User: The target is a DUF4143 domain-containing protein from Mycobacteriaceae: MVVRVAVHGGPAAAAQQVVDCLDAQLYAWADERELQDQVAQRLASAFPVQREKSISQRDRPDFLVTAGDLVVAVEVKVAGARNTVLRQLGRYAAHDAVTAVVLASGRRTLLAGVPTMIHGKPIAVALLAGGL

The starting design is a 94-residue minibinder: LIEKFEKLLQMLKEFVKKYGIKSKAIARFIRNLERTIKLLKEAEAEGDEKEARLLKNYILLVMKLVINRMKKEKPSPEIDEMRRMWEEIEREAQ

How does it sit on the target?

Reply: Its second and third helices form the interface. On helix 2, Arg28, Phe29 and Asn32 meet the target's terminal Leu132, and Phe29 also lies against target Trp29 and Ala30. On helix 3, Leu54, Tyr58, Leu61, Val62 and Leu65 line the target's loop from Gln25 to Ala28 and the helix bearing Glu34 and Gln38, while binder Arg69 pairs with two acidic residues. All structures and binding outcomes here are predictions, not experimental measurements.

User: What does Phe29Trp do to the binder?

Reply: The phenylalanine rests against target Trp29, Ala30 and Leu132. With tryptophan, predicted affinity is far lower. No reliable bound arrangement emerges, perhaps because the larger ring does not fit.

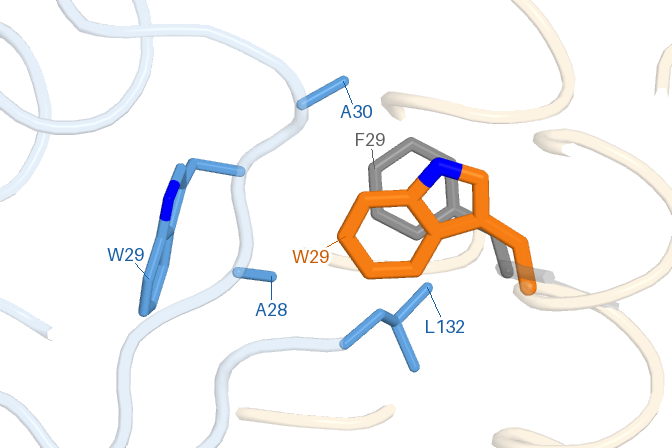
Phe29Trp, with the old side chain in gray, the new one in orange, and target Ala28, Trp29, Ala30 and Leu132 in blue. Only one of the repeated predictions is pictured each time, with dashes for its possible hydrogen bonds; the description keeps to bonds found in a majority of the models.

User: And Tyr58Gln?

Reply: Tyr58 covers target Leu26, Tyr27, Ala28 and Gly130, and hydrogen-bonds to the Gly130 backbone. This design is a poorer predicted binder. Its placement is uncertain, and glutamine probably cannot replace the ring's broad surface.

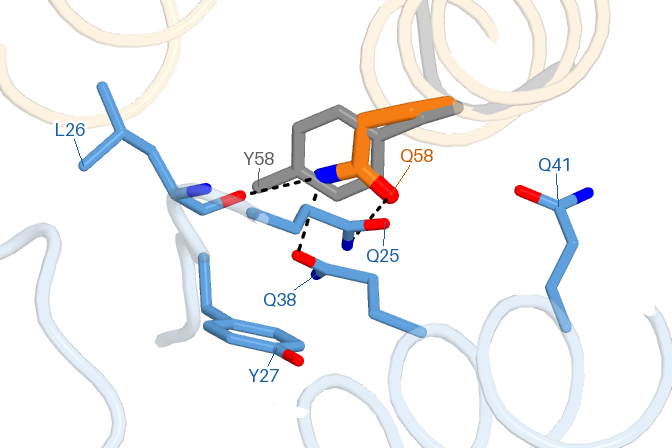
Tyr58Gln, with the old binder overlaid on the new pose, near target Gln25, Leu26, Tyr27, Gln38 and Gln41.

User: What about Asn32Arg, Leu55Met and Tyr58Trp together?

Reply: Asn32 contacts target Leu132, Leu55 grazes target Leu26, and Tyr58 spans the loop and target Gly130. Predicted affinity is lower, with no dependable model of the complex. Tryptophan may crowd the loop, but any of the three mutations could be responsible.

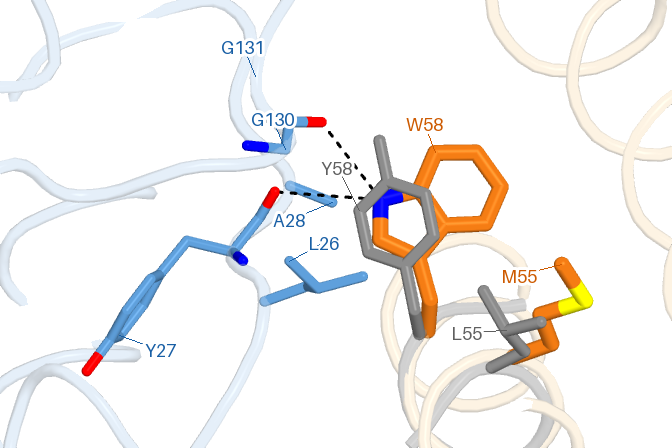
Tyr58Trp and Leu55Met beside target Leu26, Tyr27, Ala28, Gly130 and Gly131.

User: How does Leu54Trp fare?

Reply: Leu54 lies against target Gln25 and Leu26. Tryptophan makes the design a much poorer predicted binder. It cannot be placed with confidence, which suggests limited room at this end of the interface.

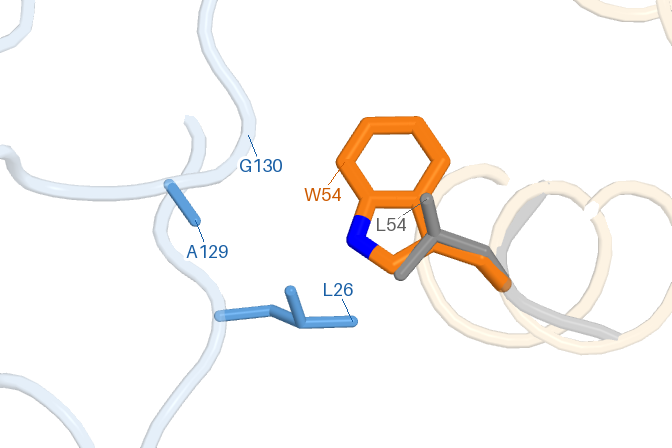
Leu54Trp, with the old binder overlaid on the new pose, near target Leu26, Ala129 and Gly130.

User: What happens with Arg28Asn?

Reply: Binder Arg28 leans on target Leu132. Predicted affinity is about the same, so the starting design stays. Asparagine makes no lasting contact, and binder Phe29 also loses Leu132, so those two contacts seem dispensable.

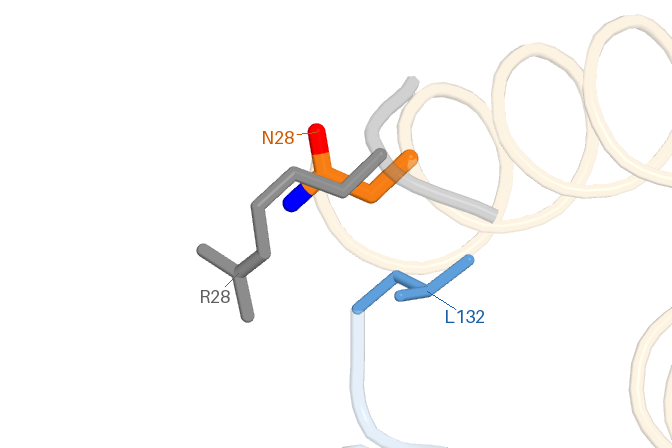
Arg28Asn with target Leu132.

User: And Phe29Glu, Leu65Met and Arg69Val?

Reply: Phe29 meets target Trp29, Ala30 and Leu132, Leu65 sits against target Ala28 and Glu34, and Arg69 forms salt bridges with target Asp31 and Glu34. Predicted affinity is far lower, and the binding position is unresolved. Putting a charge against a nonpolar patch and removing the salt bridges could both hurt, but the three effects cannot be separated.

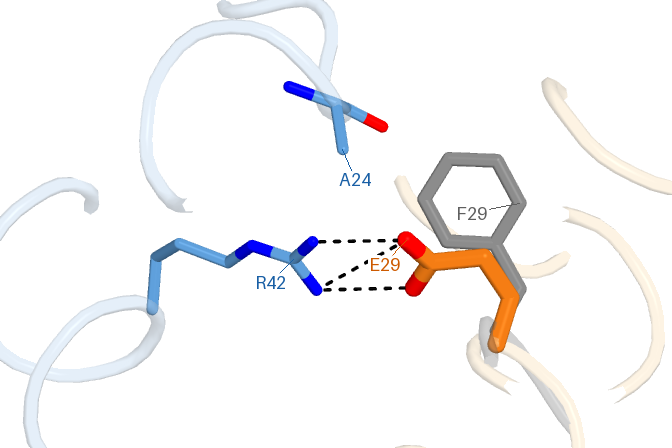
Phe29Glu, with the old binder overlaid on the new pose, near target Ala24 and Arg42.

User: What does Leu61Ile do?

Reply: Leu61 contacts target Gln38. The result is a far better predicted binder and becomes the best design so far. Ile61 keeps Gln38 and adds target Gln25, although binder Phe29 loses Leu132. Branching closer to the backbone probably helps the side chain fill the space between the two glutamines.

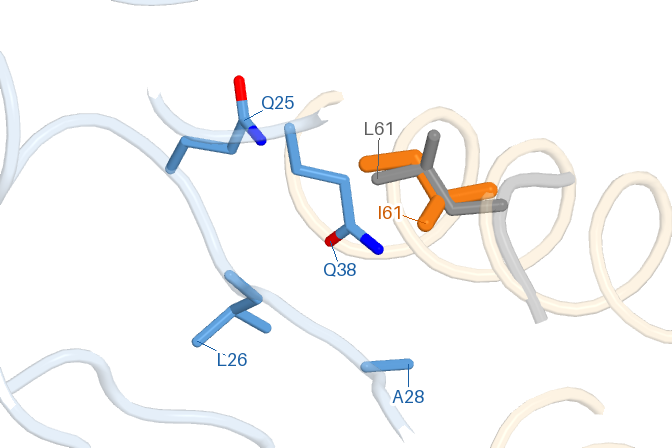
Leu61Ile among target Gln25, Leu26, Ala28 and Gln38.

User: What if Thr36Ala is added to that?

Reply: Thr36, on helix 2, has no consistent target contact. Predicted affinity is higher, so Ala36 is carried forward with Ile61. Alanine only brushes target Leu132, but binder Tyr58 now reaches that residue too, while binder Leu54 loosens from target Leu26. The smaller side chain may make room for the target's tail.

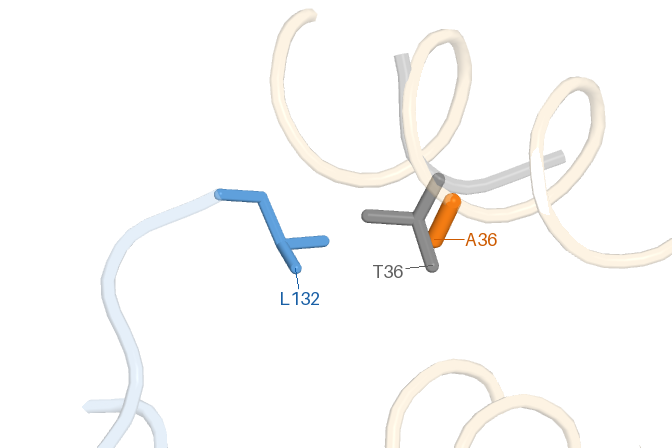
Thr36Ala beside target Leu132.

User: How about Leu65His?

Reply: Leu65 nestles against target Ala28 and Glu34. Predicted affinity is much lower than for the best design so far. No trustworthy pose results, and a polar ring probably suits this close-fitting spot poorly.

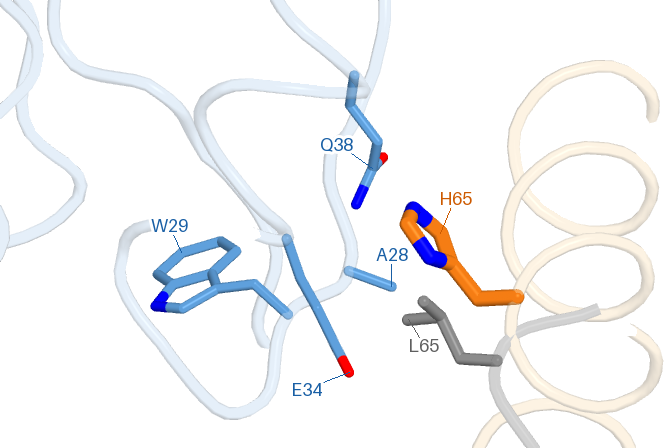
Leu65His with target Ala28, Trp29, Glu34 and Gln38.

User: And Glu90Lys?

Reply: Glu90, on helix 4, does not engage the target. Predicted affinity is essentially unchanged, and the mutation is not kept. Lysine makes no regular contact either, so the charge reversal is probably too remote to matter.

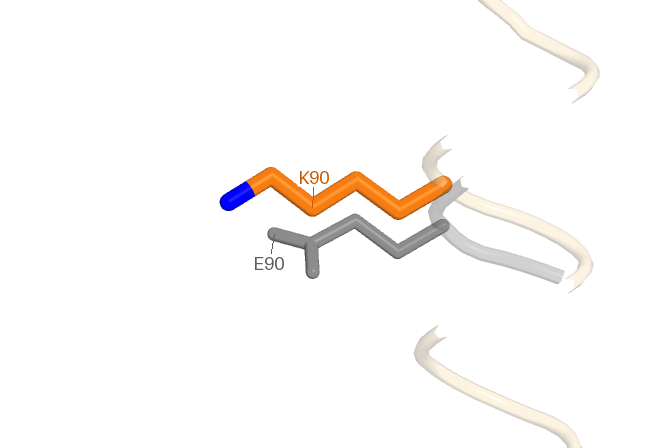
Glu90Lys, with no target residue near enough to draw.

User: What about Ala25Ile, Asn32Met and Tyr58Phe?

Reply: In the best design so far, binder Ala25 skims target Ala30, and Asn32 skims target Leu132. Tyr58 contacts target Leu26, Tyr27, Ala28 and Leu132 and hydrogen-bonds to Gly130. The new design is a comparable predicted binder and is not carried forward.

Ile25 sits against target Ala30, Met32 lightly meets target Ala28, Gly130 and Leu132, and Phe58 keeps the ring contacts without the hydrogen bond. Binder Leu54 regains Leu26, while Phe29 loses Ala30. The ring at 58 may matter more than its hydroxyl, though the other mutations could mask a loss.

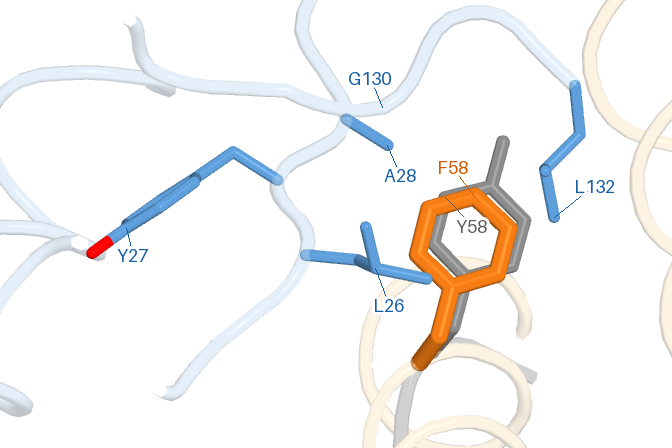
Tyr58Phe with target Leu26, Tyr27, Ala28, Gly130 and Leu132.

User: What comes of Lys56Ile, Ile61Thr and Ile89Leu?

Reply: Only Ile61 has stable target contacts, with Gln25 and Gln38. Predicted affinity is lower. Thr61 keeps just Gln38, and the other two positions stay out of contact. The smaller, more polar threonine is the likeliest cause, although it is not tested alone.

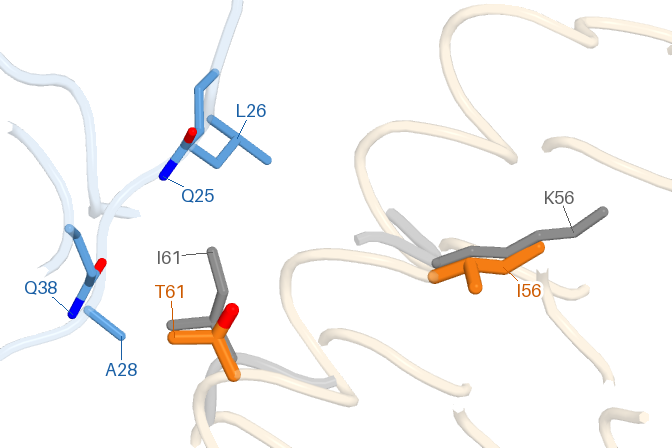
Ile61Thr and Lys56Ile with target Gln25, Leu26, Ala28 and Gln38.

User: And Phe29Val, Arg35Lys and Arg69Lys?

Reply: Phe29 lies on target Trp29 and Ala30, Arg35 just reaches target Leu132, and Arg69 pairs with target Asp31 and Glu34. This is a far poorer predicted binder, with no convincing placement. Both lysines preserve the charge, so the lost aromatic ring is a plausible cause, but they could contribute too.

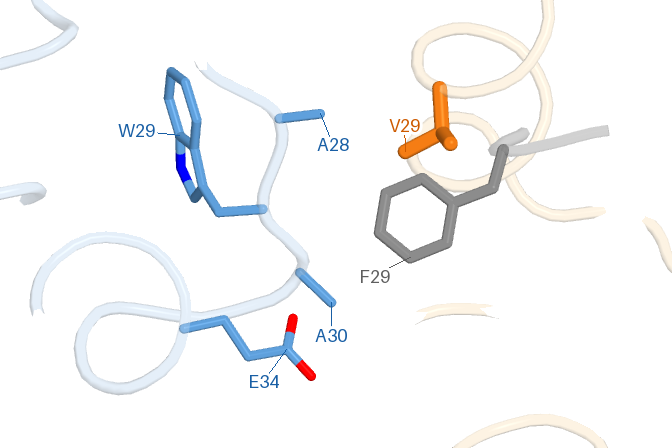
Phe29Val with target Ala28, Trp29, Ala30 and Glu34.

User: What about Leu12Gln, Leu54Val and Arg69His?

Reply: Leu12, on helix 1, is outside the interface, Leu54 lightly touches target Ala24, Gln25 and Leu26, and Arg69 makes its two salt bridges. Predicted affinity is higher, and all three mutations join the best design so far.

Gln12 stays out of contact, Val54 settles against target Leu26, and His69 both rests on and hydrogen-bonds to target Glu34. Binder Tyr58 loses target Ala28. A closer fit at 54 or 69 may outweigh the lost salt bridges, but no single mutation can be credited.

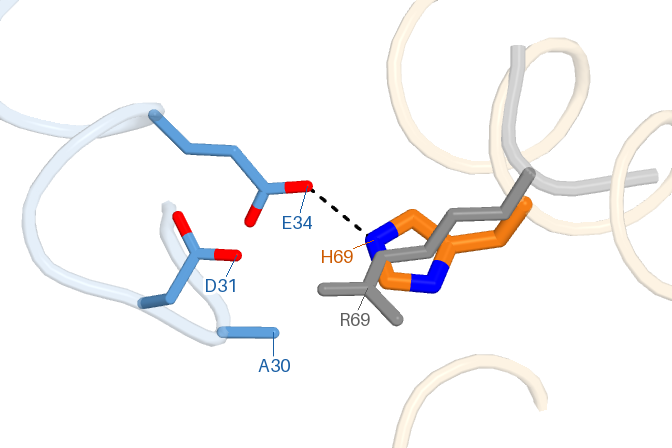
Arg69His beside target Ala30, Asp31 and Glu34.

User: From there, what does His69Asn do?

Reply: His69 has both packing and a hydrogen bond with target Glu34. Asparagine gives a poorer predicted binder. It retains only the hydrogen bond, suggesting that the ring's surface also counts.

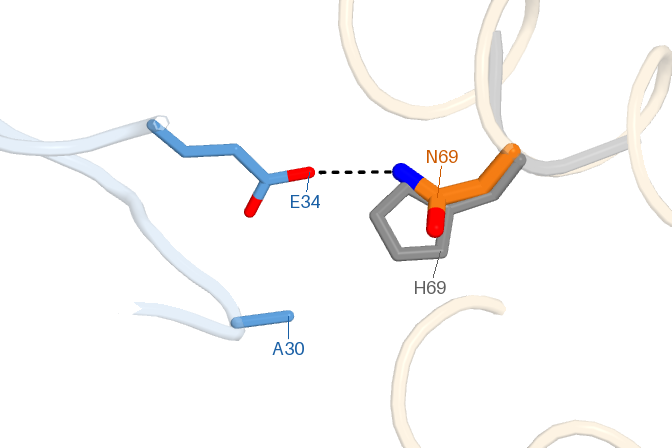
His69Asn with target Ala30 and Glu34.

User: How does Leu65Met fare alone?

Reply: Leu65 still contacts target Ala28 and Glu34. With methionine, predicted affinity is far lower. It keeps Glu34 but loses Ala28, so an unbranched chain may fill this space less well despite being hydrophobic.

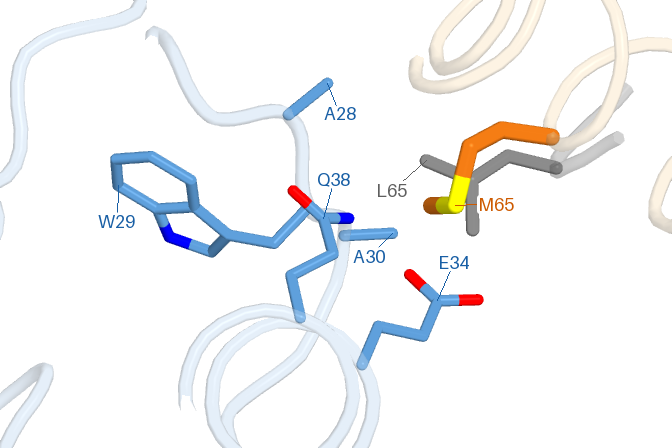
Leu65Met with target Ala28, Trp29, Ala30, Glu34 and Gln38.

User: And Leu65Phe?

Reply: This replaces the same leucine between target Ala28 and Glu34. The design is a much poorer predicted binder. Phenylalanine keeps both contacts and adds target Gln38, so the contacts do not explain the result. Leucine's particular shape may be what matters.

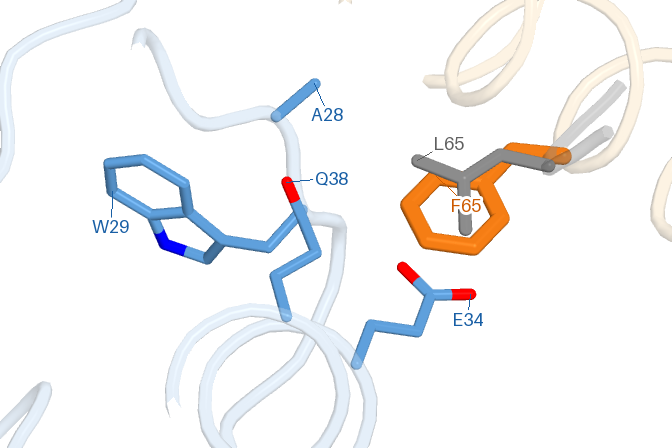
Leu65Phe with target Ala28, Trp29, Glu34 and Gln38.

User: What happens with Ile61Asn?

Reply: Ile61 sits between target Gln25 and Gln38. Predicted affinity is lower. Asparagine only grazes those two and target Gln41, which suggests that this site favors nonpolar bulk despite its polar surroundings.

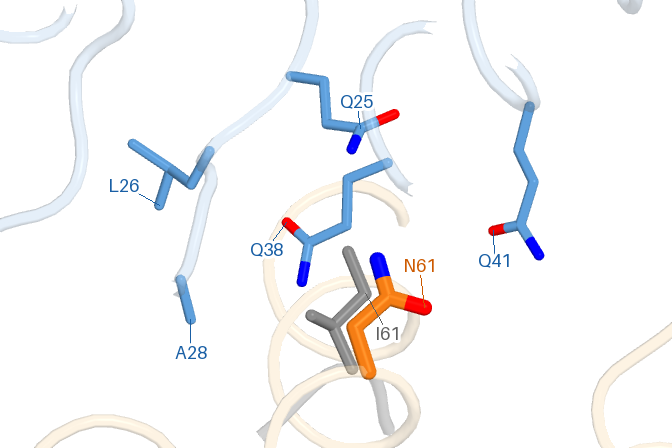
Ile61Asn with target Gln25, Leu26, Ala28, Gln38 and Gln41.

User: And His69Met?

Reply: His69 lies against target Glu34 and hydrogen-bonds to it. Methionine yields a far poorer predicted binder. It has no persistent target contact, and binder Arg28 and Phe29 both lose target Trp29, which Leu65 now touches. Removing the polar link to Glu34 may let the interface shift.

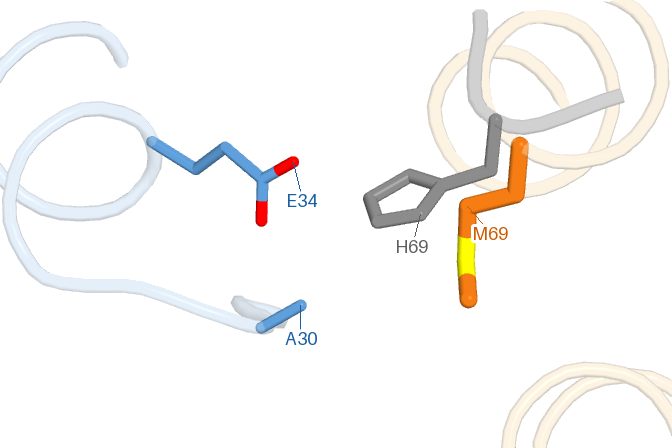
His69Met with target Ala30 and Glu34.

User: Which design is best overall?

Reply: The one carrying Leu12Gln, Thr36Ala, Leu54Val, Leu61Ile and Arg69His: LIEKFEKLLQMQKEFVKKYGIKSKAIARFIRNLERAIKLLKEAEAEGDEKEARVLKNYILIVMKLVINHMKKEKPSPEIDEMRRMWEEIEREAQ

Its predicted affinity is far higher than the starting design's, and its interface is modelled with confidence.

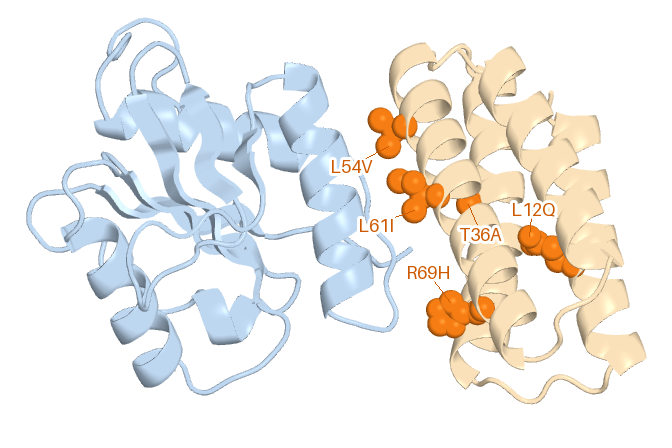
The whole final complex, with the target in pale blue, the binder in pale orange and the side chains that differ from the start as orange spheres.

User: What does this target want from a binder?

Reply: The predictions favor closely fitted side chains along binder helix 3. These are a modest aliphatic residue at 54 against target Leu26, a tyrosine or possibly phenylalanine at 58 against target Leu26, Tyr27 and Leu132, isoleucine at 61 between target Gln25 and Gln38, and leucine at 65 against target Ala28 and Glu34. At 69 they favor histidine, which offers Glu34 both packing and a hydrogen bond.

On helix 2, they favor phenylalanine at 29 against target Trp29 and Ala30, and a small residue at 36. Around these, binder Arg28 and Arg35 hydrogen-bond to the backbones of target Trp29 and Leu132 respectively, and binder Leu39 rests on Leu132.

They disfavor tryptophan at 29 or 54, glutamine at 58, small polar residues at 61 and methionine at 69. Position 65 looks especially strict, since histidine, methionine and phenylalanine each give far lower predicted affinity.